A binder for this site has to cover the side of a helical surface on which aromatic and aliphatic groups lie among charged and polar ones. It must bury the nonpolar groups closely while leaving the polar ones a partner or access to water. The target is a bacterial bAvd-like domain-containing protein, and the binder is an antibody Fv, with residues numbered sequentially along each chain. All structures here are computed, and every effect on binding is a prediction drawn from them, not a measurement.

Target sequence: MKESPLFAKSYDFIRWLIPQTVKFPRNQRFVVTERLQTTAMDFMECLYQATDKTQQTNALKQADIKLKQLRFYLRLSHDLTLLDTRRFEHASLLLEEVGRLLGGWCKSTV

Starting heavy-chain and light-chain sequences: VH: EVQLVESGGGLVQPGGSLRLSCAASGFTISKYEMHWVRQAPGKGLEWVGWIHPRWGVTNYADSVKGRFTISADTSKNTAYLQMNSLRAEDTAVYYCARVDLKLTSSGHIVFIIDYWGQGTLVTVSS VL: DIQMTQSPSSLSASVGDRVTITCRASQDISIALAWYQQKPGKAPKLLIYSADDLQSGVPSRFSGSGSGTDFTLTISSLQPEDFATYYCQQALDSTVTFGQGTKVEIK

Co-folded model of the target and the binder:
């Protein structure tokens, strides 16, 4: 498989994110931790599926949806004081770069 | 059955180079972080670095940055550790290991070393 | 970096004894802690992940506890095959660190 900046940046985000959610209180697990972790993994799965040309258009559309959901759950985590302002800003910057790269790929597959 | 088999160890002079291989069977390395961990004679475990072949990401311990390079050939299902500018303190048994994501009983997902190879000895000596 | 400190560095015990090994992290790692057993001349083997989850095939006499910075591995009734070196490892971040090890020897 050919590597791309999108894959590397997305994995870097996941590799950072999962440890942060392990720090969330156990009683928040079903509401926020599960959503963050599963949405992040679904996003990576969509990126993998997009390497198959027969699935690419739909997979990229689903990846975009998952990215939007991920931003929502990060914001919710911050609003609930599970993620401090510094970490939320870090996550937002990482996802902004991921979003730009995904947007570029989506444009090239029209 | 998951298996990891290291090879390529041996005796090398200081300043020399050596390439270790980790041949995997029972799984596809492209889906996992593949780690190298070393153990000097009579000492504890020291992490060296990892690669995720699918996503093209590597990470290294400070003690080996700039001297060691981890790579993978997914067509051979094999990870590699290229060691350059070797020093006496690099003498160790080198293990390869697989890291996977596991769901915990508390509902978290964690990264865990779940399988280790048997190791290959590298001796750096004049 | 997250440093892991084990205590004690070694201990002697008899078959049937209850053995306790501790591990302290330099910062809060929540439950992201694994324990490994290593017998002489062999590779490490995973015993416990996420502080208290027992790996498949590991005898129930092994148990883990703790969260945050302080963690414990307990062997409830030591068996002859349990004489080994035990390592903790933080599983929180992408730079892996191990404790220095605890050697469990026959008395």
């Amino acid at each position: 498989m050919k590597e791309s900046p999108l894959f590397a940046k997305s994995y870097d985000f996941i590799r950072w994110l999962i440890p942060q959610t392990v720090k969330f209180p156990r009683n928040q697990r079903f509401v926020v931790t599960e959503r963050l972790q599963t949405t992040a993994m679904d996003f990576m799965e969509c990126l993998y599926q997009a390497t198959d040309k027969t699935q690419q258009t739909n997979a990229l559309k689903q990846a975009d949806i998952k990215l939007k959901q991920l931003r929502f759950y990060l914001r919710l985590s911050h609003d609930l004081t599970l993620l401090d302002t510094r970490r939320f800003e870090h996550a937002s910057l990482l996802l902004e770069e991921v979003g730009r790269l995904l947007g570029g790929w989506c444009k090239s597959t029209v | 059955e998951v298996q990891l088999v290291e090879s390529g160890g041996g005796l090398v002079q200081p300043g020399g180079s050596l390439r270790l291989s980790c041949a995997a069977s029972g799984f596809t390395i492209s889906k996992y972080e593949m780690h190298w961990v070393r153990q000097a004679p009579g000492k504890g475990l020291e992490w060296v670095g990892w690669i995720h072949p699918r996503w093209g990401v590597t990470n290294y311990a400070d003690s080996v940055k700039g001297r060691f390079t981890i790579s993978a050939d997914t067509s051979k299902n094999t990870a590699y550790l290229q060691m350059n500018s070797l020093r006496a303190e690099d003498t160790a048994v080198y293990y390869c290991a697989r890291v996977d994501l596991k769901l915990t009983s508390s509902g978290h997902i964690v990264f865990i070393i779940d399988y280790w190879g048997q190791g290959t000895l590298v001796t750096v000596s004049s | 970096d997250i440093q892991m400190t084990q205590s004690p560095s070694s201990l002697s015990a008899s078959v049937g004894d209850r053995v306790t090994i501790t591990c302290r992290a330099s910062q809060d790692i929540s439950i992201a802690l694994a324990w490994y057993q290593q017998k002489p001349g062999k590779a490490p083997k995973l015993l416990i992940y996420s502080a208290d989850d027992l790996q498949s095939g590991v005898p129930s006499r092994f148990s883990g506890s703790g969260s945050g910075t302080d963690f414990t591995l307990t062997i409830s009734s030591l068996q002859p095959e349990d004489f080994a070196t035990y390592y903790c490892q933080q599983a929180l971040d992408s730079t892996v660190t191990f404790g220095q090890g605890t050697k469990v020897e026959i008395k």

In the starting model, heavy-chain Trp50, His52, Trp55 and Val57 of CDR-H2 gather around target Tyr11. Heavy-chain Glu33 hydrogen-bonds to that tyrosine and forms a salt bridge with target Arg15. CDR-H3 reaches target Ile18, Val22, Gln37 and Met41, while the light chain meets Arg15, Pro19, Val22 and Lys23. Each mutant is made from the running best, initially this design, and compared with it.

The first mutant, light-chain Leu92 to Phe, is classified by prediction as affinity-reducing. Leucine at this CDR-L3 position lies against target Pro19 and Lys23, and phenylalanine touches the same residues. The larger ring finds no new partner, but the contacts do not explain why it fares worse. Leu92 stays.

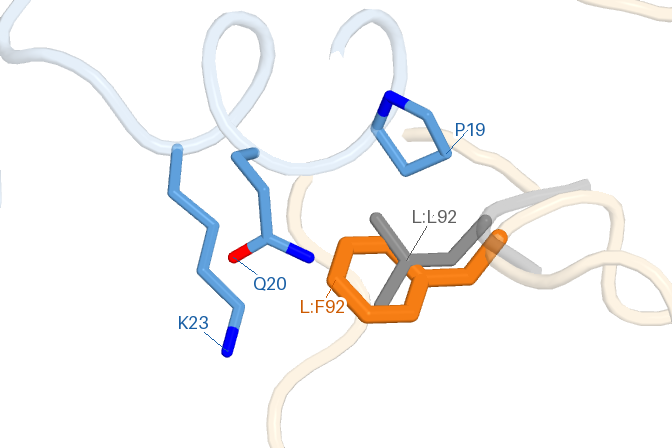
Light-chain Leu92 to Phe near target Pro19, Gln20 and Lys23, with the old side chain in gray, the new one in orange and the target's residues in blue. Throughout, dashed lines are the polar contacts of just the one model drawn; the discussion ignores those that don't recur across predictions.

Carrying heavy-chain Trp55 to Lys, the binder is predicted to bind far worse than the running best. The tryptophan spreads its indole ring across target Phe7, Tyr11, Met44 and Tyr48. With lysine, the model yields no reliable arrangement, so new contacts cannot be described. A thin, flexible chain ending in a charge is presumably a poor substitute for a broad ring on so hydrophobic a patch. Trp55 is retained.

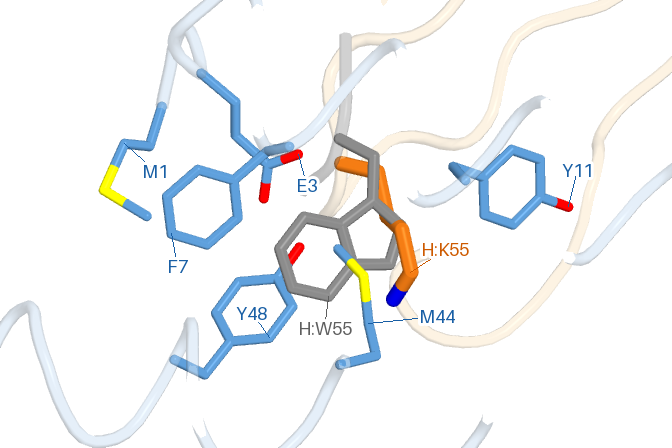
Heavy-chain Trp55 to Lys, shown with target Phe7, Tyr11, Met44 and Tyr48.

Predicted binding to the target after heavy-chain Trp50 to Gly is greatly reduced. Trp50 rests against target Tyr11, whereas glycine, with no side chain, keeps no consistent hold on the target. Farther away, heavy-chain Ile109 loses contact with target Met41. Removing the ring probably opens one side of the enclosure around Tyr11, and glycine may also loosen the local backbone. The mutation is discarded.

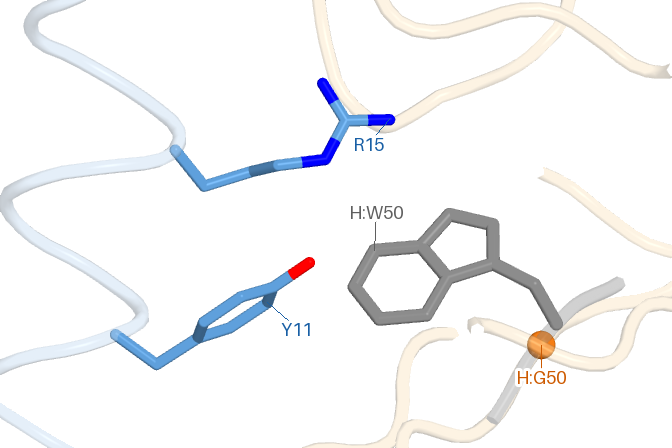
Heavy-chain Trp50 to Gly, shown with target Tyr11 and Arg15.

From what the model says, heavy-chain His108 to Val likely enhances binding. The histidine, in CDR-H3, touches target Val22; the valine settles against target Thr33 instead. A compact, branched hydrocarbon may fit beside the threonine's methyl group more easily than a polar imidazole, which is costly to shield from water. This mutant becomes the running best.

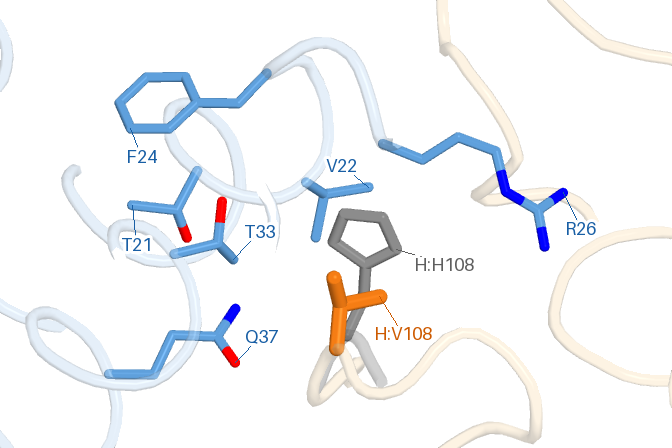
Heavy-chain His108 to Val among target residues that include Val22, Thr33 and Gln37.

The next mutant, light-chain Ala32 to Leu, is classified by prediction as affinity-enhancing. Alanine at this CDR-L1 position makes no lasting contact, but leucine reaches target Pro19 and Val22. Its neighbors gain as well: heavy-chain Phe111 now meets Pro19, and light-chain Ile31 meets Val22. In exchange, heavy-chain Ile109 gives up its packing against target Gln37, and light-chain Ser30 its packing against Val22. Leucine appears to fill a gap and complete a hydrophobic cluster shared by both antibody chains. It joins heavy-chain Val108 in the running best.

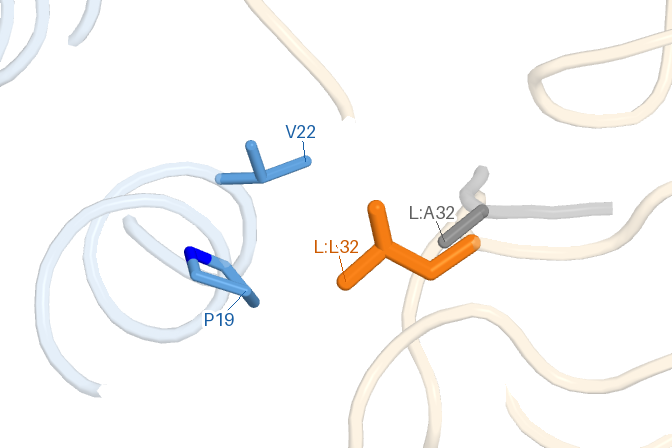
Light-chain Ala32 to Leu, shown with target Pro19 and Val22.

Carrying heavy-chain Ser106 to Lys, the binder is expected to bind much like the running best. This CDR-H3 serine only grazes target Arg29, and lysine merely brushes Arg29 and Phe30. A positive charge near an arginine could be unfavorable, but at the rim of the interface it can probably turn toward water. With no gain evident, Ser106 remains.

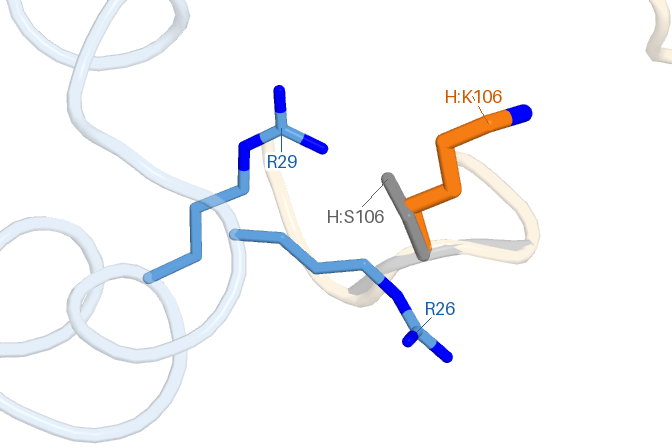
Heavy-chain Ser106 to Lys, shown with target Arg26 and Arg29.

Predicted binding after heavy-chain Val108 to His, which restores the original residue, is reduced. In the current running best, valine contacts target Val22, Arg29 and Thr33. Histidine keeps Val22 and Arg29 but misses Thr33. Valine is thus preferred both before and after the arrival of light-chain Leu32, and each time it alone reaches the threonine, which suggests that this contact matters. Val108 is kept.

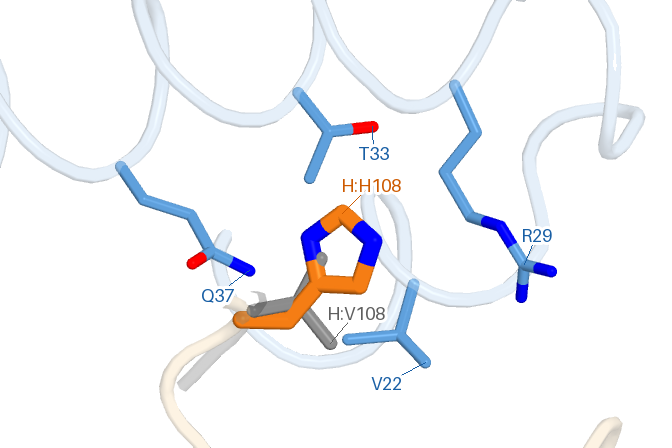
Heavy-chain Val108 to His, shown with target Val22, Arg29, Thr33 and Gln37.

According to the model, light-chain Leu32 to Phe likely diminishes binding by a large margin. Phenylalanine touches target Pro19 and Val22 just as leucine does, so the visible changes lie elsewhere. Heavy-chain Glu33 loses its packing against target Arg15, heavy-chain Val108 leaves Thr33, and heavy-chain Phe111 leaves Pro19, although heavy-chain Ile109 regains packing against Gln37. The rigid ring may be too bulky for the space, preserving its own contacts while displacing those of the heavy chain. Leu32 stays.

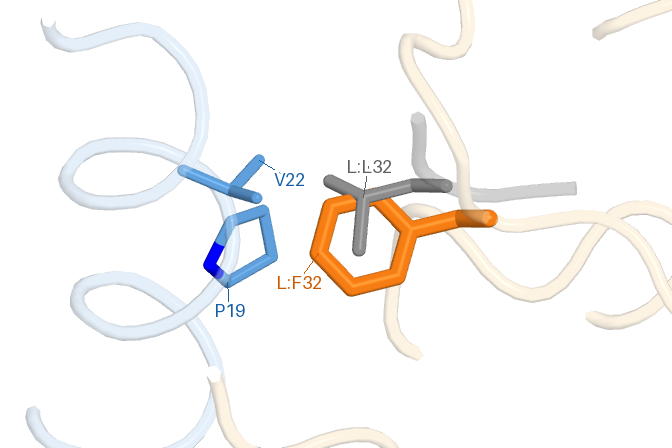
Light-chain Leu32 to Phe, shown with target Pro19 and Val22.

The mutant light-chain Leu92 to Phe, now made on the running best with heavy-chain Val108 and light-chain Leu32, is classified by prediction as affinity-neutral. Either side chain again lies against target Pro19 and Lys23, and with phenylalanine present, heavy-chain Phe111 loses Pro19. The contacts do not show why a mutation that was unfavorable earlier is tolerated here. In neither setting does the ring offer an advantage, and Leu92 is retained.

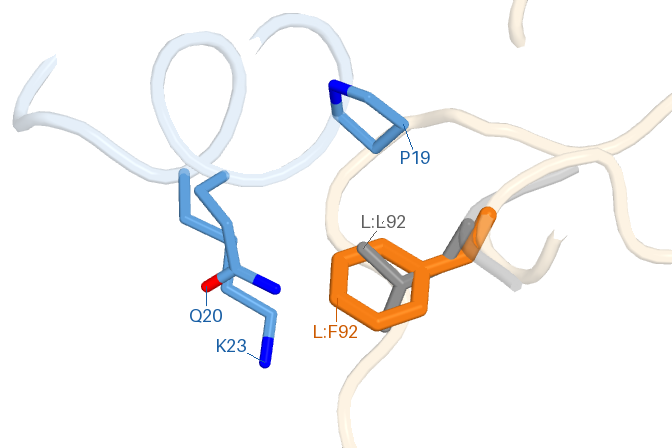
Light-chain Leu92 to Phe, shown with target Pro19, Gln20 and Lys23.

Carrying light-chain Leu32 to Val, the binder is predicted to bind far worse than the running best. Valine, shorter by one carbon, still meets target Val22 but no longer Pro19. Heavy-chain Phe111 also loses Pro19, while heavy-chain Ile109 recovers its packing against target Gln37. Hydrophobicity alone therefore seems insufficient at this position. Alanine and valine appear too short and phenylalanine too large, and only with leucine does Phe111 also engage the proline. Leu32 remains in place.

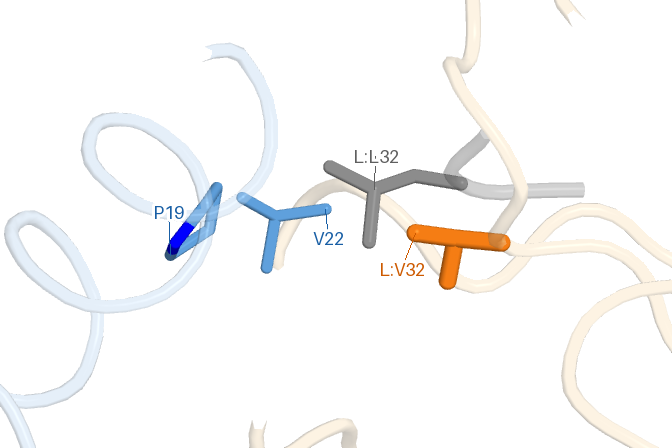
Light-chain Leu32 to Val, shown with target Pro19 and Val22.

Predicted binding after heavy-chain Ile109 to Trp is improved. In the running best, this CDR-H3 isoleucine holds the target only through a backbone hydrogen bond to Gln37. Tryptophan preserves that bond and adds side-chain contact with target Gln37 and Met41. Methionine's flexible, polarizable side chain pairs well with aromatic rings, and the indole probably covers surface that isoleucine was leaving unused. Trp109 is carried forward in the new running best.

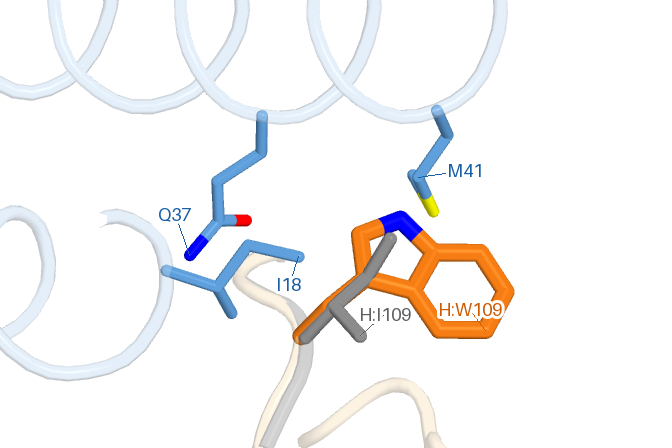
Heavy-chain Ile109 to Trp, shown with target Ile18, Gln37 and Met41.

From what the model says, light-chain Ser30 to Leu likely diminishes binding. This CDR-L1 serine hydrogen-bonds to the backbone of target Val22 and lies against Lys23. Leucine keeps the lysine contact but has no hydroxyl to make the bond. Light-chain Asp28 also loses its backbone hydrogen bond with target Lys23, and light-chain Leu92 slips off the same residue. The small polar side chain seems to secure this edge of the interface in a way that added hydrocarbon cannot. Ser30 stays.

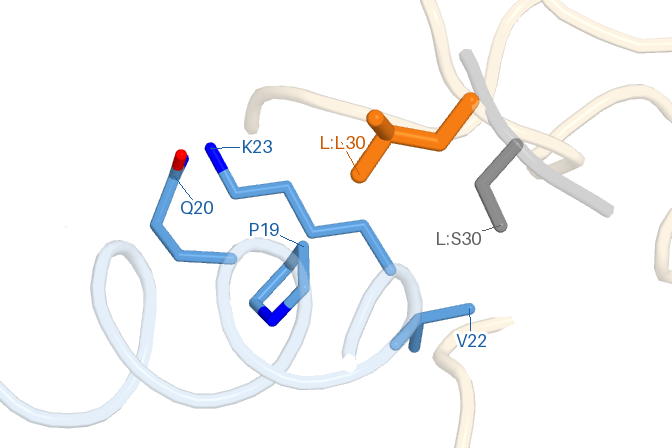
Light-chain Ser30 to Leu, shown with target Pro19, Gln20, Val22 and Lys23.

The mutant heavy-chain Gly56 to His is classified by prediction as affinity-neutral. Glycine, in CDR-H2, makes only glancing contact with target Ala8, and histidine skims Ser4, Phe7 and Ala8 without settling against any. There is apparently room for a side chain here, but this one seems to bury too little to matter. Gly56 is kept.

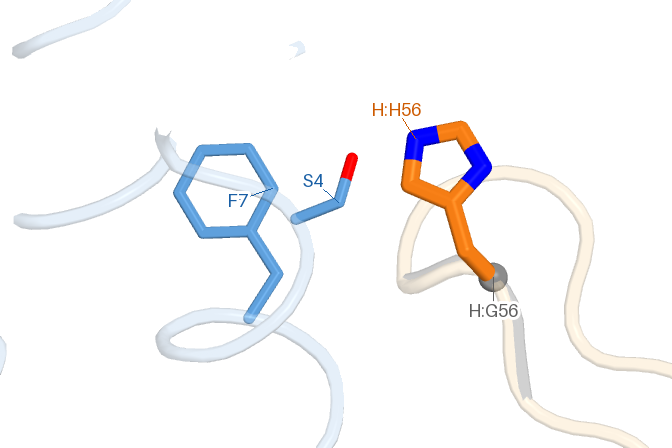
Heavy-chain Gly56 to His, shown with target Ser4 and Phe7.

Carrying heavy-chain Trp55 to Phe, the binder is expected to bind worse than the running best. Tryptophan now spans target Phe7, Tyr11, Met44, Leu47 and Tyr48. Phenylalanine retains Phe7, Tyr11 and Met44 but falls short of Leu47 and Tyr48. The predicted penalty is milder than with lysine earlier, suggesting that an aromatic ring supplies suitable chemistry but that the full breadth of the indole is needed to cover the patch. Trp55 is retained.

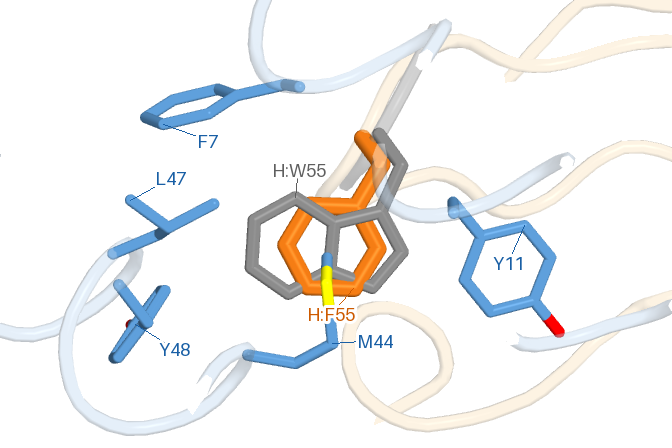
Heavy-chain Trp55 to Phe, shown with target Phe7, Tyr11, Met44, Leu47 and Tyr48.

The best design overall combines heavy-chain His108 to Val, light-chain Ala32 to Leu and heavy-chain Ile109 to Trp. It is predicted to bind far better than the starting design, and its interface is modeled with confidence.

Final heavy-chain and light-chain sequences: VH: EVQLVESGGGLVQPGGSLRLSCAASGFTISKYEMHWVRQAPGKGLEWVGWIHPRWGVTNYADSVKGRFTISADTSKNTAYLQMNSLRAEDTAVYYCARVDLKLTSSGVWVFIIDYWGQGTLVTVSS VL: DIQMTQSPSSLSASVGDRVTITCRASQDISILLAWYQQKPGKAPKLLIYSADDLQSGVPSRFSGSGSGTDFTLTISSLQPEDFATYYCQQALDSTVTFGQGTKVEIK

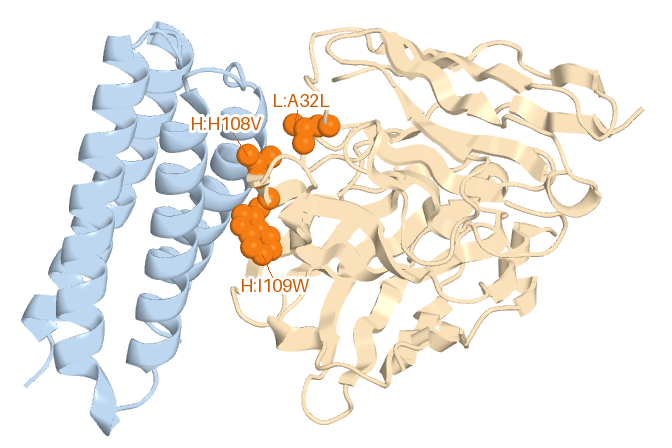
The whole final complex, with the target in pale blue, the binder in pale orange and the side chains that differ from the start as orange spheres.

For this target, the predictions favor large aromatic side chains on the broad patches: heavy-chain Trp50 against target Tyr11, Trp55 across the surface from Phe7 to Tyr48, and Trp109 over Gln37 and Met41. Around target Pro19, Val22 and Thr33, they favor aliphatic side chains of closely matched size, with leucine at light-chain position 32, supported by heavy-chain Phe111, and valine at heavy-chain position 108. They also favor keeping light-chain Ser30 for its hydrogen bond to the target backbone. Heavy-chain Glu33 pairs with target Tyr11 and Arg15 in both the starting and final models, although no mutant tests it.

The changes to avoid, by the same predictions, are shrinking or charging the CDR-H2 tryptophans, placing a shorter or bulkier residue at light-chain position 32, returning histidine to heavy-chain position 108, and trading the hydroxyl of light-chain Ser30 for hydrocarbon. The larger side chains tried at light-chain position 92 and at heavy-chain positions 56 and 106 bring no predicted gain. Added bulk is favored where it reaches uncovered target surface and leaves most of the surrounding contacts intact.